# Editing a minibinder against an integron gene cassette protein

The surface covered by this binder lay on an integron gene cassette protein from Gammaproteobacteria. It combined a helical face bearing charged and hydrophobic side chains with the loops and short helix at the end of the target chain. The binder had 89 residues and four helices.

Target sequence: MTPLEKVEALYEELVVSYGDGRQREIRAASKLLLIALFELKEHDNRGWQDLVEDHVRMLRDEPERYRRLIDANRGRTKGLGLEDADLQDFVA

Starting binder: SKEKLARERLVQEVAEELAKKIKSPKITDEQIKALVKAGAERIAREIGDKKHAIQSIFNLYKALAKRVKDEDKMSVVRAAANRQILELL

Predicted starting complex, target first:
């Protein structure tokens, strides 16, 4: 299981934990966003904002490219040049 | 192979050149980003192959990490290198 797949499993667990509550997906995603931003700022103090902004921009403006990024993080790396595990972990 | 050795030499050459500039005490984050962008673009132009260019830009990042030794500056370098790799995906 790739790191992204572990995160997706946690997200689904959070969604289920809200039961039949409203906006379960948004609430679960918001908790993941909270900890991701906090930890990025803590450990990548000067570059974290550019990283986050690049993801937002790509998702907004190039959703097909963002889908390819997601697929690569699910282990679908053939043809993308991401077979190096350290490189795969670097690209996110 | 000859091609692999050529790519490795290019990465080390670019890394050496950039590290000297990045180590300057007065360099700004914007200047670091511009240097990494230019170095990555040179690598992509000279290698040509997308897969090998992506790997070589990551290797540039690793080579810079060994030379610069400044965690704050390397935070900027990391984000800039990642941006250049994302452009090639």
């Amino acid at each position: 299981m790739t790191p992204l797949e572990k995160v997706e499993a946690l997200y689904e667990e959070l969604v289920v934990s809200y039961g039949d509550g409203r906006q379960r997906e948004i609430r679960a995603a918001s908790k993941l966003l909270l900890i991701a931003l906090f930890e990025l700022k803590e450990h990548d103090n000067r570059g974290w904002q550019d990283l986050v902004e690049d993801h937002v921009r790509m998702l907004r403006d190039e959703p097909e490219r963002y889908r390819r990024l997601i697929d690569a993080n699910r282990g679908r790396t053939k043809g993308l040049g991401l077979e190096d595990a350290d490189l795969q972990d670097f690209v996110a | 192979s000859k091609e692999k050795l050529a790519r490795e030499r290019l990465v080390q050459e670019v890394a050496e050149e950039l590290a000297k500039k990045i180590k300057s005490p007065k360099i700004t984050d914007e200047q670091i980003k511009a240097l990494v962008k230019a170095g990555a673009e040179r690598i992509a132009r000279e290698i040509g192959d997308k897969k090998h260019a992506i790997q070589s830009i990551f290797n540039l990042y690793k080579a810079l990490a060994k030379r610069v030794k400044d965690e704050d500056k390397m935070s900027v370098v990391r984000a800039a290198a990642n941006r250049q790799i994302l452009e090639l995906l």

All structures and binding effects here, however plausible, were computed rather than measured. Each variant was built from the best design so far and compared with it. Edits always name binder residues, and the partners they touched belong to the target.

## 1. Phe58Ile/Leu86Phe

Binder Phe58 rested against target Asp86, Leu87 and Phe90, and binder Leu86 against target Met58 and Leu69. Predicted binding was essentially unchanged, so the starting design stayed. The larger Phe86 added target Leu51, Asp54, His55 and Val91, while the smaller Ile58 lost Leu87. Gain and loss may have cancelled.

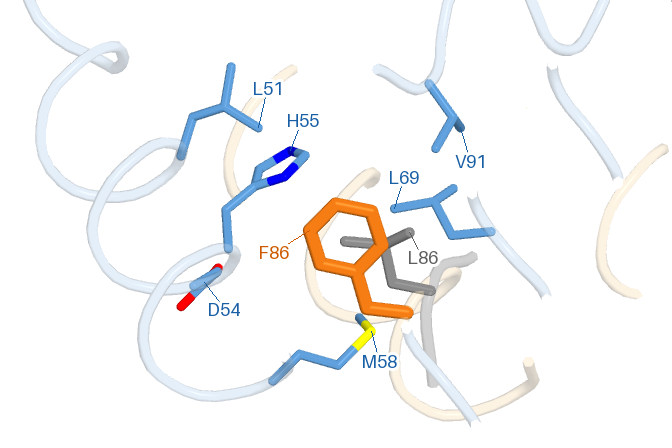
Leu86Phe with target Leu51, Asp54, His55, Met58, Leu69 and Val91 (old side chain gray, new one orange, target residues blue). The close-ups each come from a single predicted structure, whose polar contacts are dashed; the text follows the consensus of the predictions, so the two can differ.

## 2. Lys21Glu/Lys50Arg/Leu89Ile

Neither lysine had a steady partner, and the backbone of Leu89 hydrogen-bonded to target Arg65. The variant ranked higher and became the best design so far. Ile89 lay against target Leu80 and Val91, its backbone now bonding to Arg68. Arg50 grazed Leu80, and Glu21 had no lasting contact. Added hydrophobic contact at the binder's tail was a plausible cause, though no edit was tested alone.

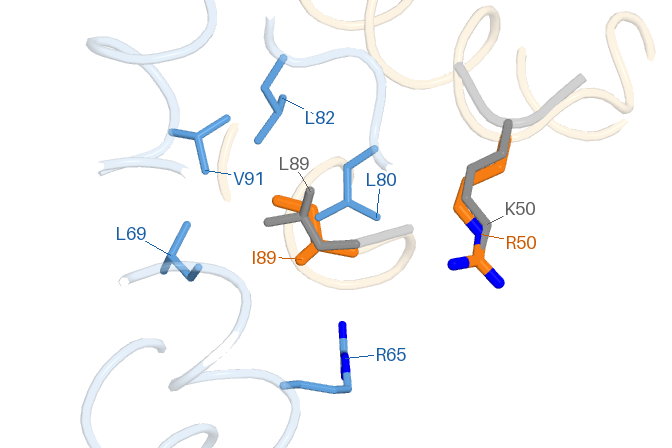
Leu89Ile and Lys50Arg with target Arg65, Leu69, Leu80, Leu82 and Val91.

## 3. Asn82Arg/Leu86Arg

On helix 4, Asn82 touched target Phe90, while Leu86 met Met58 and Leu69 and bonded through its backbone to Arg65. Predicted binding was stronger, and both edits were carried forward. Arg82 lay against target Leu51 and Phe90 and hydrogen-bonded to the backbone of Phe90 and Ala92. Arg86 kept the hydrophobic contacts, adding a salt bridge to Asp54 and a bond to the Ala92 backbone. Arginine probably suited this site because its long stem can cover hydrophobic surface while its tip donates hydrogen bonds.

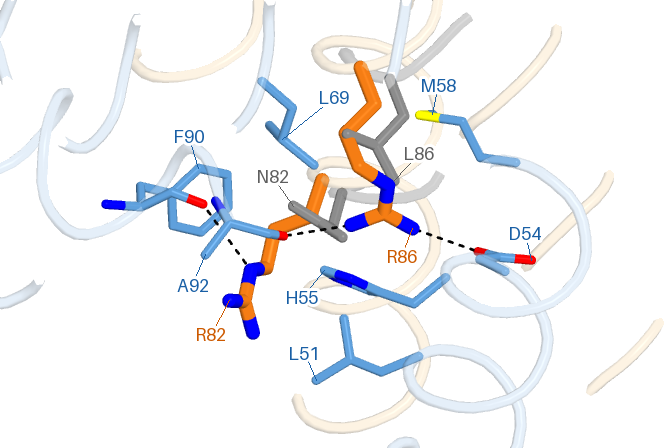
Leu86Arg and Asn82Arg with target Leu51, Asp54, His55, Met58, Leu69, Phe90 and Ala92.

## 4. Arg50Leu/Glu87Val

Arg50 now rested on target Leu80. Glu87 sat near the like-charged target Glu62, with its backbone bonded to Arg65. This pair was predicted to be very damaging and was dropped. Leu50 only brushed target Leu69, Val87 had no steady partner, and binder Arg86 lost its bridge to Asp54. Any relief from charge repulsion was apparently outweighed, perhaps because helix 4 was less well seated.

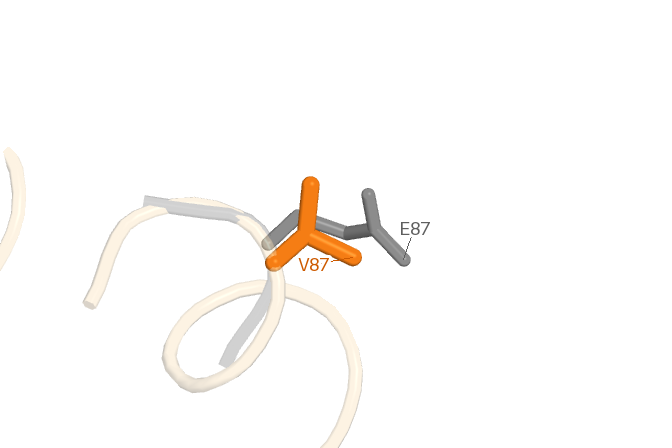
Glu87Val, with the old binder laid onto the new pose and no target residue close enough to draw.

## 5. Tyr61Leu/Lys73Glu

Tyr61, on helix 3, leaned against target Phe90, and Lys73 skimmed target Arg46. The variant ranked far lower and was discarded. It could not be placed reliably on the target, so no new contacts could be read. Losing the aromatic ring beside Phe90 was one possible reason, though the charge reversal could also have mattered.

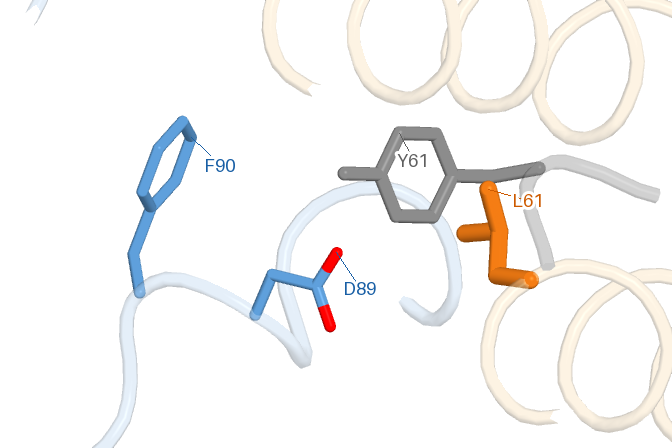
Tyr61Leu with target Asp89 and Phe90.

## 6. Asp29Asn/Arg86Lys

Asp29, on helix 2, formed a salt bridge with target Arg46, while Arg86 engaged target Asp54, Met58, Leu69 and Ala92. The edits were predicted to weaken binding, and neither was kept. Neutral Asn29 hardly reached Arg46. Lys86 retained Met58 and bonded to His55, Arg65 and the Val91 backbone, but gave up Asp54, Leu69 and Ala92. Changes at either position could have caused the decline.

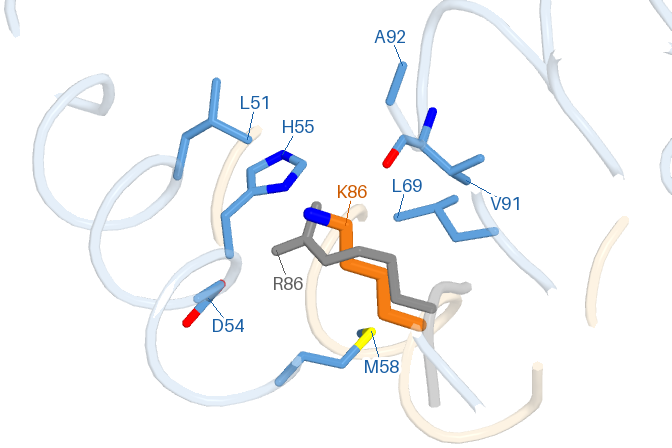
Arg86Lys with target Leu51, Asp54, His55, Met58, Leu69, Val91 and Ala92.

## 7. Arg50His/Arg83Asn

Arg50 touched target Leu80, and Arg83 bridged to target Asp54 while lying near the positive Arg57. Both edits together were predicted to be tolerated, but brought no gain and were not adopted. His50 had no stable contact, and Asn83 only grazed Asp54. The lost salt bridge may have been offset by less repulsion from Arg57.

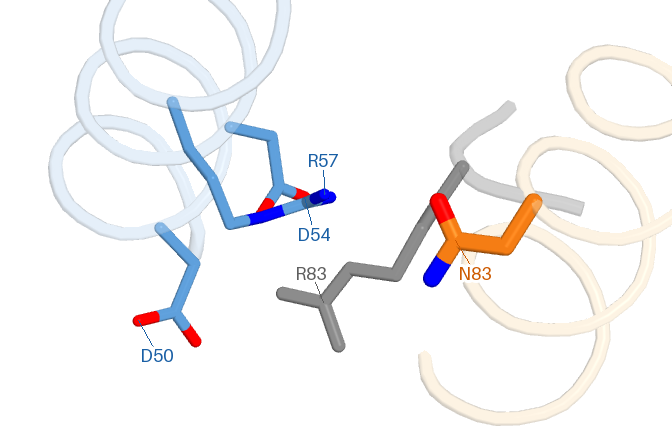
Arg83Asn with target Asp50, Asp54 and Arg57.

## 8. Asp29Pro/Lys51Glu/Lys73Pro

Asp29 paired with target Arg46, which Lys73 touched lightly, and Lys51 lay along target Leu80 and Gly81. Predicted binding was much weaker, and the variant was set aside. No dependable binding arrangement emerged. Proline lacks the backbone hydrogen that helices rely on, so it may have disturbed helices 2 and 4. Glu51 also brought negative charge toward an acidic part of the target.

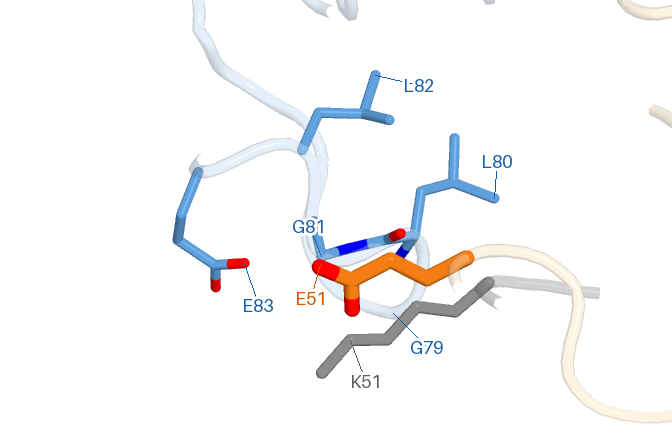
Lys51Glu with target Gly79, Leu80, Gly81, Leu82 and Glu83, the variant laid onto the earlier design's pose.

## 9. Val76Lys/Ala81Leu

Val76 made only slight contact with target Arg46, and Ala81 touched target Phe90. The combination was predicted to be advantageous and became the best design so far. Lys76 formed a salt bridge with target Asp50, and Leu81 offered Phe90 a larger hydrophobic side chain. Either or both may have helped, even though binder Asp29 and Lys33 lost their bridges to Arg46 and Asp50, respectively.

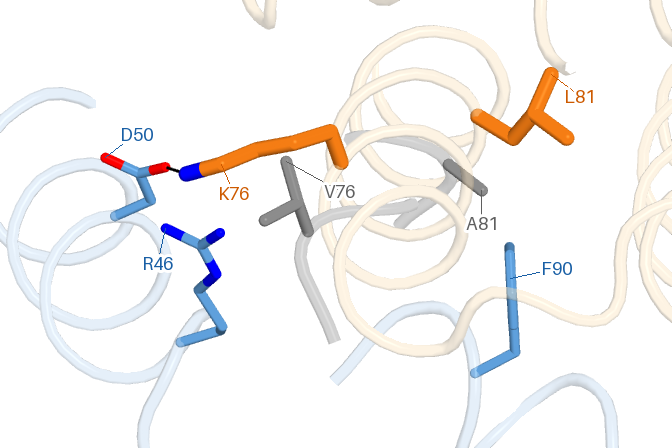
Val76Lys and Ala81Leu with target Arg46, Asp50 and Phe90.

## 10. Lys51Gly/Asp72Glu

Lys51 ran along the target loop from Gly79 to Gly81, and Asp72 made a salt bridge with target Arg46. The variant ranked about the same and was not retained. Gly51 scarcely touched the loop, and Glu72 stayed against Arg46 without the bridge. This suggested that neither the lysine side chain nor that salt bridge was essential.

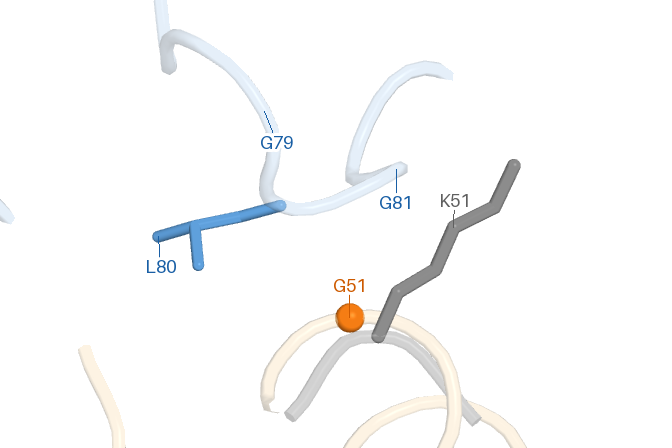
Lys51Gly with target Gly79, Leu80 and Gly81.

## 11. Lys33Arg/Ile85Ser/Arg86Lys

Lys33 grazed target Asp50, and Ile85 covered target Phe90 and Val91. Arg86 touched target Met58 and bonded to His55, Arg65 and the backbone of Val91 and Ala92. This variant was predicted to bind far worse and was dropped. Arg33 remained marginal, Ser85 lost Val91, and Lys86 lost the bonds to His55 and Arg65. Binder Arg78 and Leu81 also left Phe90, so poorer burial of that ring probably contributed.

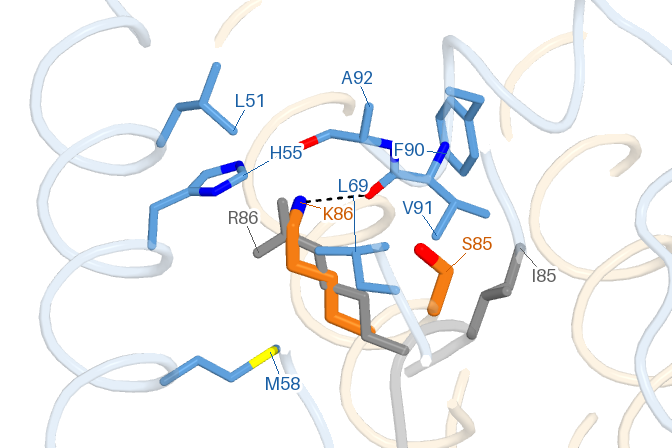
Arg86Lys and Ile85Ser with target Leu51, His55, Met58, Leu69, Phe90, Val91 and Ala92.

## 12. Lys33Arg/Arg78Tyr/Arg83Met

Lys33 brushed target Asp50, Arg78 lay against Phe90, and Arg83 bridged to Asp54. The ranking fell steeply, and the edits were discarded. Tyr78 kept Phe90, but Arg33 had no steady partner, Met83 hardly met Asp54, and binder Lys76 lost its bridge to Asp50. Asparagine at 83 had been tolerated in variant 7, so losing the Asp54 bridge alone seemed an insufficient explanation. Removing two positive charges facing an acidic surface may have mattered more.

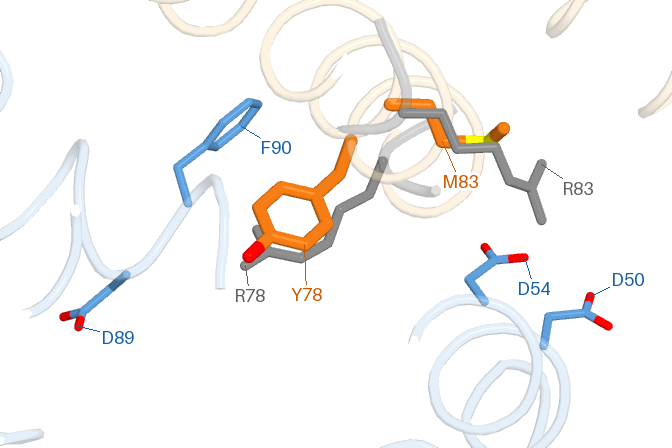
Arg78Tyr and Arg83Met with target Asp50, Asp54, Asp89 and Phe90.

## 13. Tyr61Lys/Asp72Gln

Tyr61 contacted target Phe90, and Asp72 paired with target Arg46. Predicted binding was far weaker, leaving the best design so far in place. The modelled complex was too uncertain to interpret. Because variant 10 had managed without the Arg46 bridge and variant 5 had also lost this tyrosine, suspicion fell on position 61, without proof.

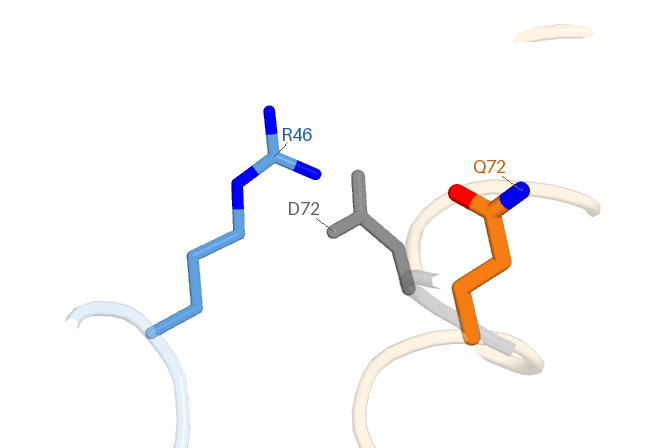
Asp72Gln with target Arg46.

## 14. Arg50Leu/Asp72Val/Ser75Asp

Arg50 met target Leu80, Asp72 bridged to Arg46, and Ser75 lightly touched Asp44, Arg46 and Gly47. The variant ranked lower and was not kept. Leu50 held on to Leu80, Val72 lay against Arg46, and Asp75 took over the salt bridge. However, binder Lys76 lost its bridge to target Asp50, a possible cost, as was placing an acid near target Asp44.

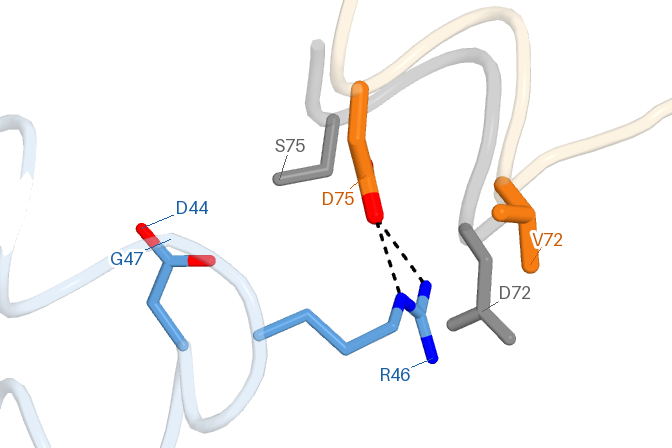
Asp72Val and Ser75Asp with target Asp44, Arg46 and Gly47.

## 15. Lys51Glu/Ile54Ala/Arg78Leu

Lys51 lined the target loop from Gly79 to Gly81, Ile54 touched target Leu80 and Leu87, and Arg78 flanked Phe90. The set was predicted to be severely damaging and was dropped. The binder found no convincing position on the target. Alanine probably removed useful hydrophobic contact, while the other edits made the binder less positive. Since glycine had been tolerated at 51, any harm there more likely came from adding an acid than from losing lysine.

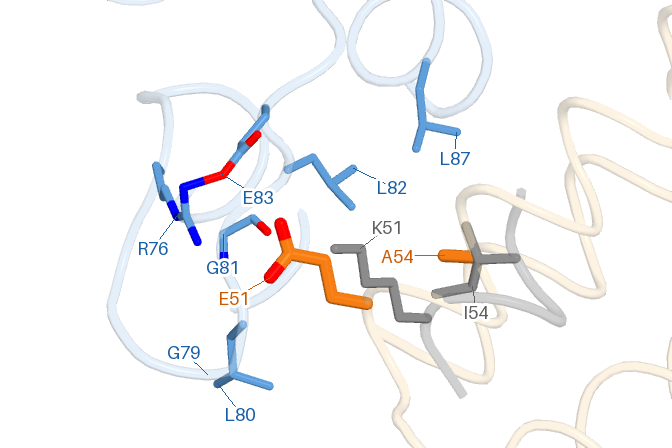
Lys51Glu and Ile54Ala with target Arg76, Gly79, Leu80, Gly81, Leu82, Glu83 and Leu87.

## 16. Ser75Tyr/Ile85Gln

Ser75 skimmed target Asp44, Arg46 and Gly47, while Ile85 sat against target Phe90 and Val91. The pair was predicted to weaken binding greatly and was not adopted. Tyr75 lay against Arg46 and Gly47 and bonded to the Gly47 backbone, and Gln85 kept both partners. Binder Lys76 lost Asp50, but other bonds formed, so contacts alone did not explain the size of the drop. A polar group at 85 may have been costly to bury.

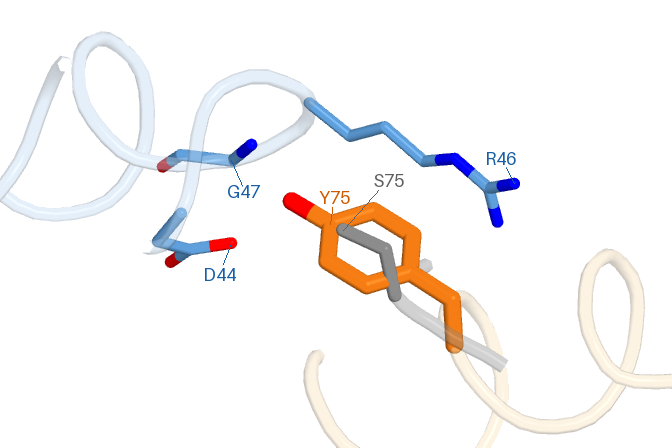
Ser75Tyr with target Asp44, Arg46 and Gly47.

## What the predictions favor

The best design overall was variant 9, carrying Lys21Glu/Lys50Arg/Val76Lys/Ala81Leu/Asn82Arg/Leu86Arg/Leu89Ile. It ranked far above the starting design, and its interface was predicted with confidence.

Final binder: SKEKLARERLVQEVAEELAKEIKSPKITDEQIKALVKAGAERIAREIGDRKHAIQSIFNLYKALAKRVKDEDKMSKVRAALRRQIRELI

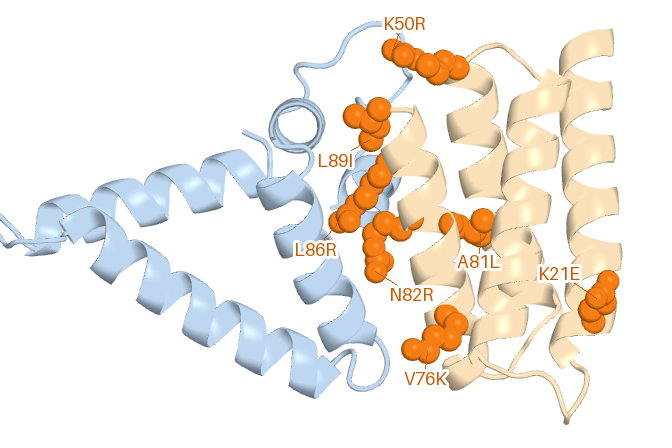
The whole final complex, with the target pale blue, the binder pale orange and side chains that differ from the start as orange spheres.

Helices 3 and 4 carried most of the interface. The predictions favored enclosing target Phe90 with aromatic or hydrophobic side chains at binder positions 58, 61, 81 and 85, alongside the stem of Arg78. Binder Ile54 and Ile89 extended this cover to target Leu80, Leu82, Leu87 and Val91. They also favored long, positive side chains on helix 4: Lys76 toward target Asp50, and Arg82 and Arg86 between the target's helical face and its chain end. Binder positions 51, 72 and 83 each accepted a substitution with little predicted effect.

Because edits came in groups, the warnings remain inferences. The predictions argued against replacing binder Tyr61, putting polar residues at 85, lysine at 86, glutamate at 51 or leucine at 50, and introducing proline into the helices.